The binder, a nanobody, covered a mostly helical patch on a response regulator transcription factor from Planctomycetota. That surface mixed small and hydrophobic side chains with charged glutamates and lysines, and took in parts of the adjoining loops. All structures and binding outcomes here came out of a model, and none was measured.

Target sequence: MSRLVVQEGQEVRLDNPPQSRLSTLSPRERELLRVLAKGMSLKEAATVLGISYKTADKQKASLMSKLDIHDRVELARYAIREGMVQP

Starting nanobody: EVQLAESGGGLVEPGGSLRLSCAASGRISDFFGVGWGRQAPGKQRELVATILSNGFIYYVDSVKGRFTISRDNAKNTVYLQMNSLKPEDTAVYYCNAVSPENLDPPGASWGQGTQVTVSS

Co-folded model of the target and the binder:
């Protein structure tokens, strides 16, 4: 990343990359997170995304591990906090 | 196995609208989900809109806000209202139904397709 170039009131941070674990998700994992956070079951999510249940299950396990999330409430709160779904 | 028949395709100018219909041989209320996919020349078929039996609706980002899926259980018909059409919407559009018995892998019945061409 380039050097700091701004005033205090409108700082550009030198440590550009997001510290969030969201950046570790693949595009498919992000979309799966979004539809699960809306309240879809895994079967419903697989259906709307056009993937098998097995694939959706693996992607769900992967995204939950990457985010250190263990239940639906945490998943929904995370997605809302990150601006992926509306409350 | 359910049979699906699409209609309503055609040639339209950019910015125009079309309404696709899909008649099903079985009751659409008995499916896990119904929807629409499309296949443009040289591309893989993609799902664009789905309505699930519990009422959840999903659109891919490229059509969100422009396309509206609906169903009429009494007429046993699924619709896709397509507004603000763009040349990149040119494709064969297929109706899609997912049976509860074929959820893994997601088993889908597809129709023959209806051509949508957005000219110029």

Residues are numbered sequentially along each chain, not by an antibody scheme. Substitutions were always in the binder, and each design was built on and compared with the best one so far, called the template.

## Design 1

The substitutions were Tyr58→Phe in CDR2, plus Glu101→Pro and Asp104→Gly in CDR3. Tyr58 had hydrogen-bonded to target Glu31 and lain against Val35, Val48 and Leu49. Glu101 had no stable contact, and Asp104 only grazed target Ser52, Tyr53 and Lys54.

This variant was predicted to bind much more loosely and could not be placed reliably. Phenylalanine lacks the hydroxyl that could bond to Glu31, but the proline and glycine might equally have disturbed CDR3.

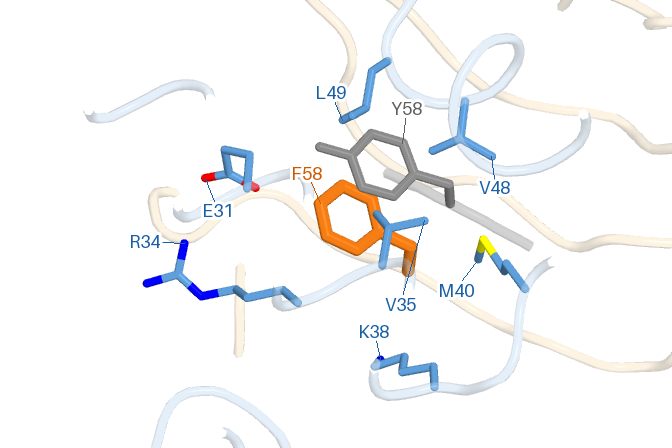
Tyr58→Phe with target Glu31, Val35, Val48 and Leu49, showing the old side chain in gray, the new in orange and target residues in blue. In every panel, a dashed line is a polar contact in that particular model; the text goes by what most predictions agree on, which may be fewer bonds.

## Design 2

Next came Leu52→Ser, Leu103→Glu and Pro106→Asp. CDR2's Leu52 had rested on target Glu44, Thr47 and Val48, and Leu103 on target Lys43. Pro106 had no lasting contact.

The set seemed to hurt modelled binding badly, leaving the pose uncertain. Replacing both leucines with polar residues probably gave up useful nonpolar packing, though the individual effects were not separated.

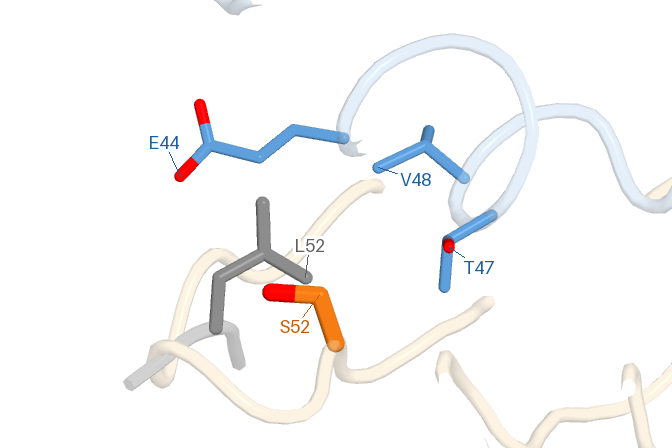
Leu52→Ser with target Glu44, Thr47 and Val48.

## Design 3

This one combined Phe32→Leu, Phe56→Met and Asp104→Tyr. CDR1's Phe32 had contacted target Lys43, Glu44 and Thr47, while CDR2's Phe56 covered target Gly39, Met40 and Glu44. Asp104 sat at the fringe of the interface.

In predicted binding, the variant was improved, and it became the template. Leu32 kept Lys43, Met56 settled against target Lys38 and Met40, and binder Leu52 also reached Met40. Tyr104 lay on target Thr47, Gly50 and Ile51. A ring plausibly suited that uncharged surface better than a short carboxylate, but the credit belonged to the three substitutions together.

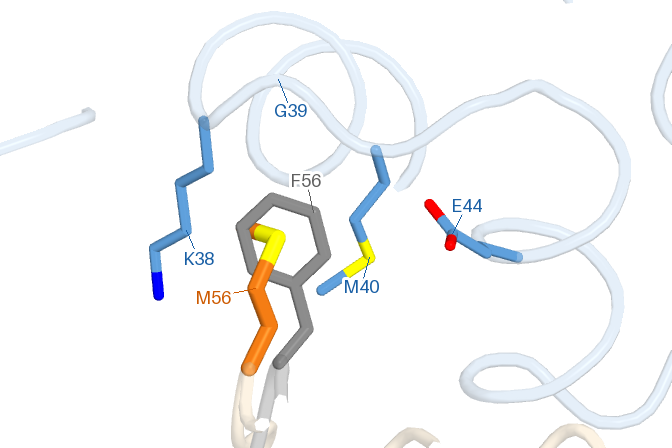
Phe56→Met with target Lys38, Gly39, Met40 and Glu44.

## Design 4

Gly33→Val changed a CDR1 residue that had only brushed target Thr47.

The prediction was a steep regression from the template, with no trustworthy pose. Glycine may have left room that valine filled, or allowed a backbone shape that valine disfavors. Either way, a light contact did not mean the position was free to vary.

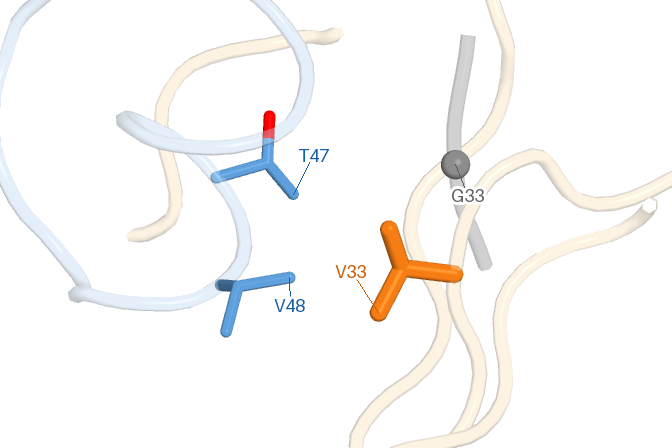
Gly33→Val with target Thr47 and Val48.

## Design 5

Leu32→Gln replaced the CDR1 side chain that leaned on target Lys43.

It sharply weakened predicted binding. Gln32 touched target Thr47 instead, binder Tyr58 traded target Leu49 for Met40, and framework Leu47 picked up Leu49. The nanobody apparently shifted, perhaps because the hydrocarbon stretch of Lys43 suited leucine or phenylalanine better than a polar amide.

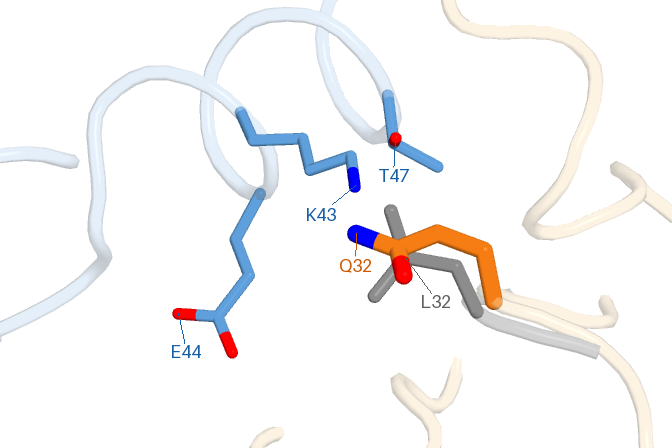
Leu32→Gln with target Lys43, Glu44 and Thr47.

## Design 6

Gly33→Arg, Tyr58→Phe and Tyr104→Asn went in together. Gly33 had skimmed target Thr47, Tyr58 had bonded to target Glu31, and Tyr104 had covered target Thr47, Gly50 and Ile51.

The model had this binder holding far more loosely, without a dependable placement. Given design 4, a side chain at position 33 might have been enough, although the hydroxyl at 58 and the ring at 104 were gone too.

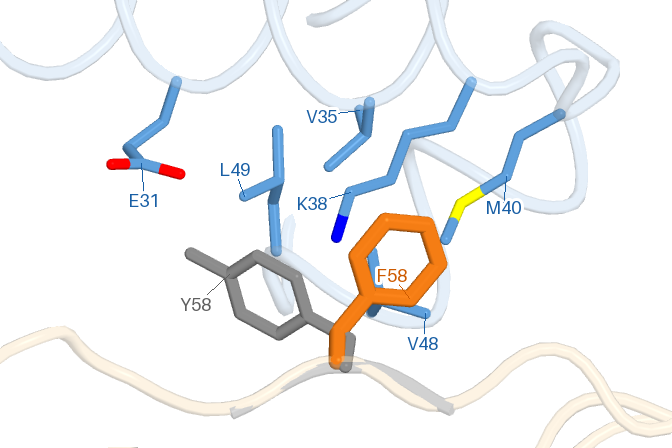
Tyr58→Phe laid onto the earlier design's pose, with target Glu31, Val35, Val48 and Leu49.

## Design 7

Here the substitutions were Asn54→Trp, Val98→Ala and Tyr104→Arg. CDR2's Asn54 had hydrogen-bonded to target Glu44, and CDR3's Val98 and Tyr104 had both pressed on target Thr47.

The combination looked very damaging to computed binding, and no convincing complex emerged. Tryptophan may have been too bulky beside Glu44, while the other two substitutions could have thinned the packing around Thr47.

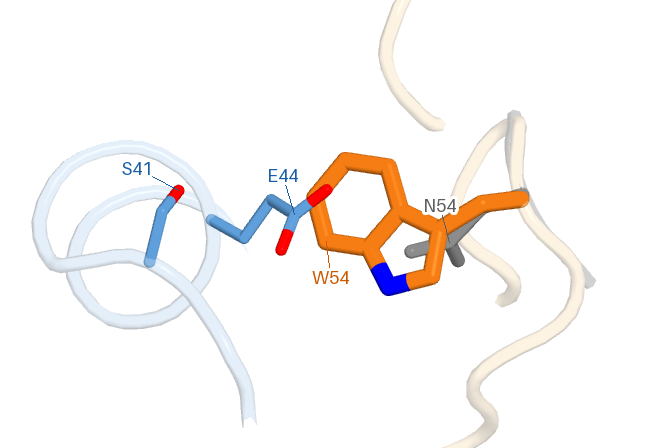
Asn54→Trp laid onto the earlier design's pose, with target Ser41 and Glu44.

## Design 8

Val98→Tyr enlarged a CDR3 side chain that sat against target Thr47.

Predicted binding was impaired. Tyr98 still touched Thr47 and found no new partner, so the contacts did not explain the drop. Compact valine may simply have fitted the space better.

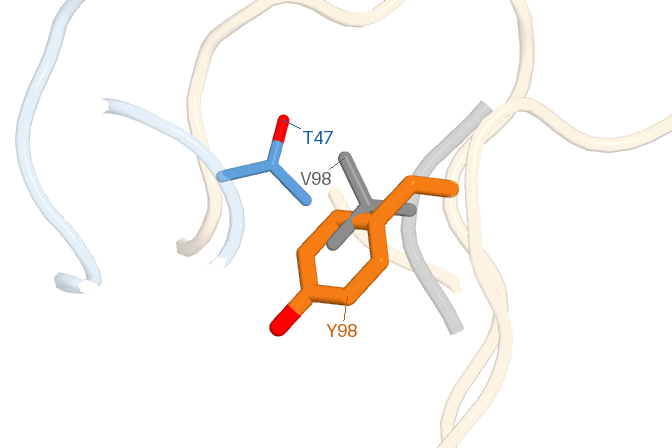
Val98→Tyr with target Thr47.

## Design 9

CDR3 received Pro100→Tyr, Leu103→His and Tyr104→Gln. Pro100 had made a backbone hydrogen bond to target Lys43, Leu103 had lain along that lysine, and Tyr104 had covered target Thr47, Gly50 and Ile51.

The computed result was a step back from the template. Tyr100 preserved the bond, which needed no particular side chain. His103 only grazed target Lys43 and Tyr53, and Gln104 made no persistent contact, so lost packing at those two positions was a likely contributor.

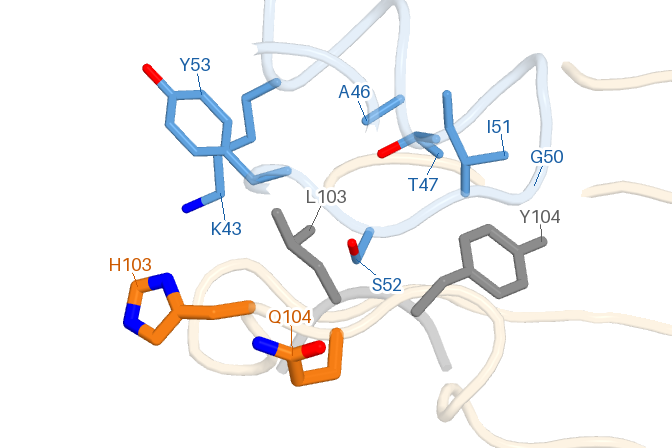
Tyr104→Gln and Leu103→His with target Lys43, Thr47, Gly50, Ile51 and Tyr53.

## Design 10

Pro105→Ala altered a CDR3 residue in faint contact with target Ser52.

It weakened modelled binding. Ala105 had no regular partner, but so small a contact loss explained little. Proline's restricted backbone may have helped position the neighboring Leu103 and Tyr104.

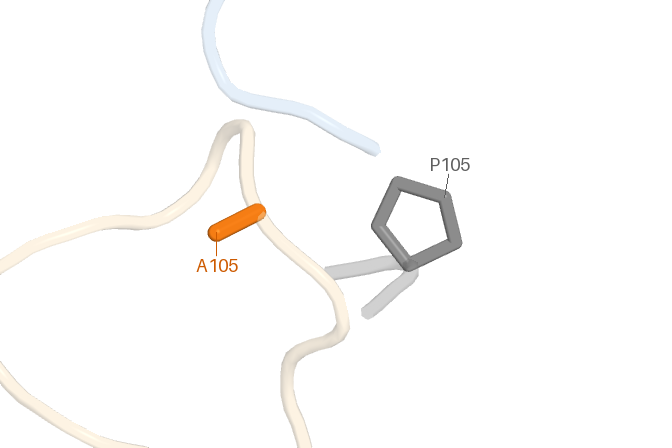
Pro105→Ala with the old binder laid onto the new pose and no target residue close enough to draw.

## Design 11

Pro106→Ser changed the next CDR3 residue, which had no consistent contact with the target.

This binder was predicted to bind more tightly and became the new template. Ser106 had no steady partner either, so direct contacts could not account for the gain. A less constrained backbone here might have let the loop settle more comfortably.

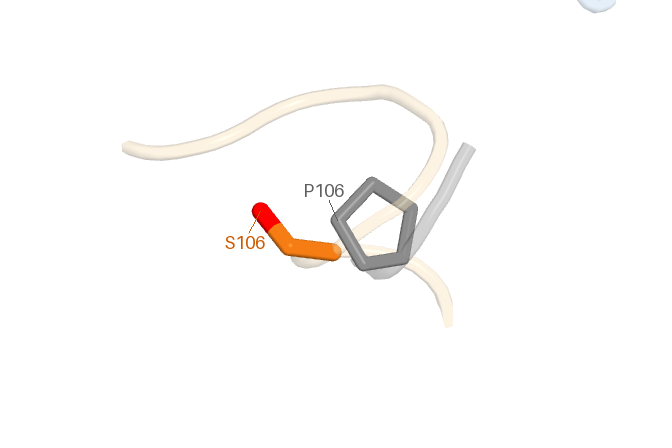
Pro106→Ser, with no target residue near enough to be drawn.

## Design 12

Asn54→Arg replaced the CDR2 residue hydrogen-bonded to target Glu44.

It seemed about neutral for predicted binding and was not carried forward. Arg54 formed a salt bridge with Glu44 and a hydrogen bond to the backbone of target Gly39. The cost of desolvating and ordering a long, charged side chain may have cancelled what those bonds offered.

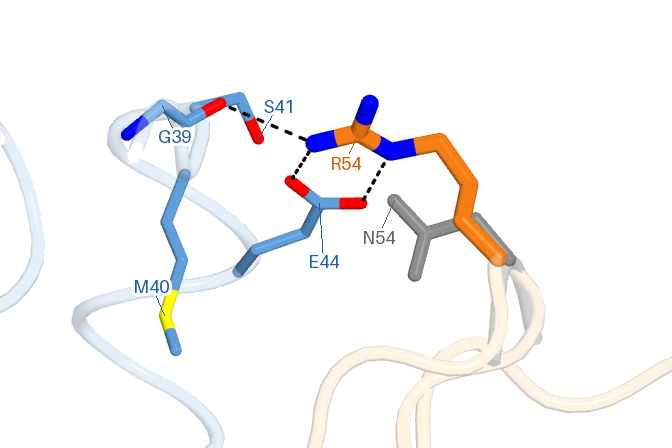
Asn54→Arg with target Gly39, Met40, Ser41 and Glu44.

## Design 13

This design carried Thr50→Ser, Val98→Met and Leu103→Thr. CDR2's Thr50 had touched target Val48, Val98 had touched target Thr47, and Leu103 in this template spanned target Lys43 and Tyr53.

Modelled binding was severely impaired. Ser50 and Met98 kept their partners, but Thr103 no longer held the target, and binder Leu52 lost Thr47. Threonine was probably too short at 103, though the other substitutions could also have loosened the fit.

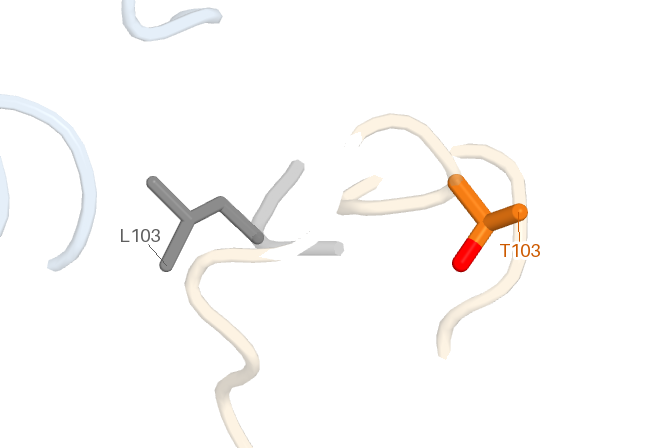
Leu103→Thr with the old binder laid onto the new pose and no target residue within drawing range.

## Design 14

Leu32→Phe and Tyr104→Asp restored two starting residues, alongside Gly33→Leu. Leu32 had contacted target Lys43 and Glu44, Gly33 had brushed Thr47, and Tyr104 had rested on Thr47 and Gly50.

The prediction fell far below the template, with no credible pose. Phe32 and Asp104 had both been compatible with a docked starting design, which made Leu33 the leading suspect, though the reversions may have added to the loss.

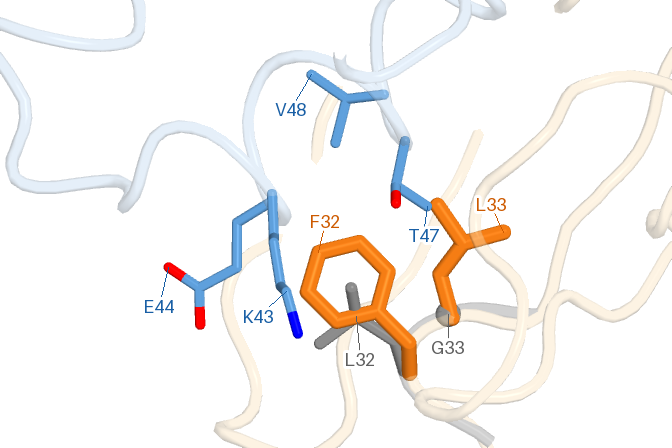
Leu32→Phe and Gly33→Leu laid onto the earlier design's pose, with target Lys43, Glu44, Thr47 and Val48.

## Design 15

The substitutions were Thr50→Asn, Tyr58→His and Tyr104→Arg. Thr50 and Tyr58 had shared target Val48, with Tyr58 also reaching Glu31, Val35 and Leu49. Tyr104 had lain on target Thr47 and Gly50.

Together they greatly weakened predicted binding. Asn50 stayed on Val48, and His58 kept the Glu31 hydrogen bond but lost Leu49. Arg104 found no stable partner, binder Leu103 lost target Tyr53, and Met56 gained target Gly39. Keeping the bond was not enough, which suggested that the surrounding packing mattered too.

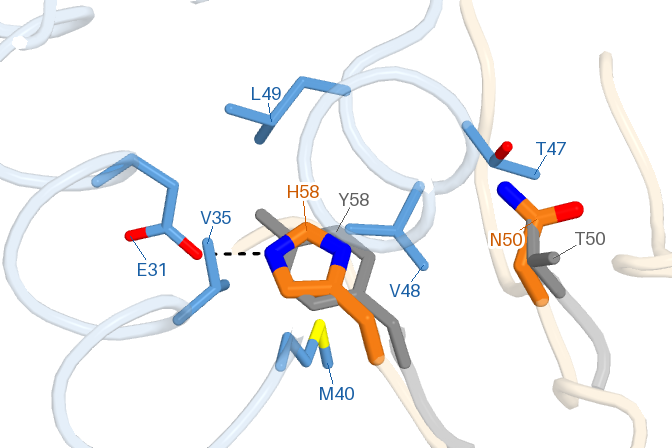
Tyr58→His and Thr50→Asn with target Glu31, Val35, Val48 and Leu49.

## Design 16

Leu32→Phe, Leu52→Arg and Leu103→Trp each enlarged a leucine. Leu32 had touched target Lys43 and Glu44, Leu52 had nestled among Met40, Glu44, Thr47 and Val48, and Leu103 had met Lys43 and Tyr53.

The variant was expected to bind far more loosely, and its placement was unreliable. Even with Glu44 nearby, arginine may have been too long and charged for a largely nonpolar niche. The two new rings could have added crowding.

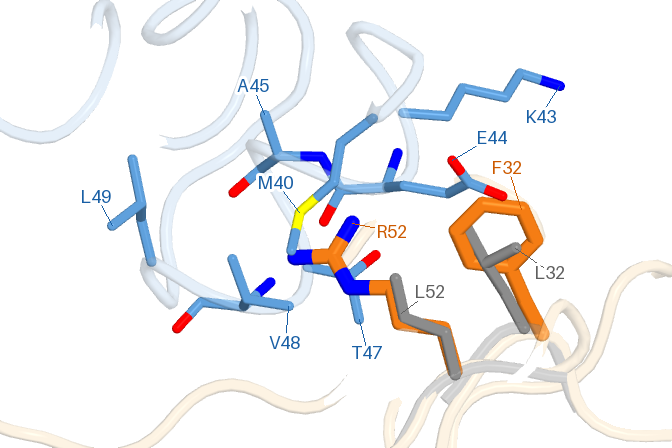
Leu52→Arg and Leu32→Phe laid onto the earlier design's pose, with target Met40, Lys43, Glu44, Thr47 and Val48.

## Design 17

Asn54→Tyr, Tyr58→Val and Val98→Ser were combined. Asn54 had bonded to target Glu44, Tyr58 had bonded to target Glu31 while covering Val35, Val48 and Leu49, and Val98 had touched target Thr47.

These appeared to hurt computed binding heavily, and the model found no reliable pose. Valine offered neither tyrosine's reach nor its hydroxyl, a plausible cause, but one entangled with the other two substitutions.

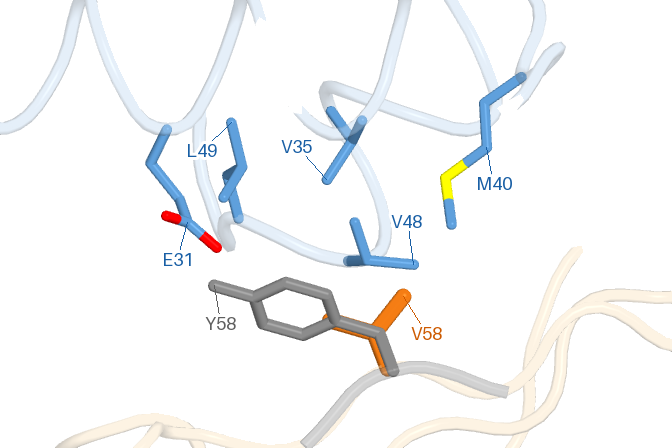
Tyr58→Val laid onto the earlier design's pose, with target Glu31, Val35, Val48 and Leu49.

## What the predictions favored

Design 11 was the best overall, carrying Phe32→Leu, Phe56→Met, Asp104→Tyr and Pro106→Ser. It was predicted to bind far better than the start, with a confidently modelled interface.

Final sequence: EVQLAESGGGLVEPGGSLRLSCAASGRISDFLGVGWGRQAPGKQRELVATILSNGMIYYVDSVKGRFTISRDNAKNTVYLQMNSLKPEDTAVYYCNAVSPENLYPSGASWGQGTQVTVSS

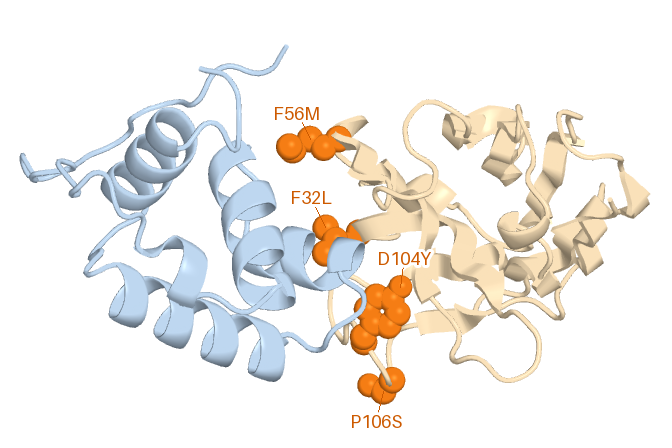
The final complex, with the target pale blue, the binder pale orange and side chains that differ from the start as orange spheres.

The predictions favored close, mostly nonpolar packing around target Met40, Thr47 and Val48, supplied by binder Leu52, Met56, Thr50 and a compact Val98. Target Lys43 was flanked by Leu32 and Leu103 and bonded to the backbone at binder position 100. Tyr104 covered target Thr47 and Gly50.

Target Glu31 and its hydrophobic neighbors appeared to suit Tyr58, which offered both a hydroxyl and a ring. Target Glu44 took a hydrogen-bond donor at binder position 54, where asparagine and arginine did about equally well. Glycine at 33, proline at 105 and serine at 106 were preferred despite little or no contact, possibly for loop shape.

Single substitutions argued against valine at 33, glutamine at 32, tyrosine at 98 and alanine at 105. With less certainty, since they appeared only in combinations, the predictions also disfavored polar or charged replacements for Leu52, Leu103 and Tyr104, aromatic rings at 54, and giving up Tyr58.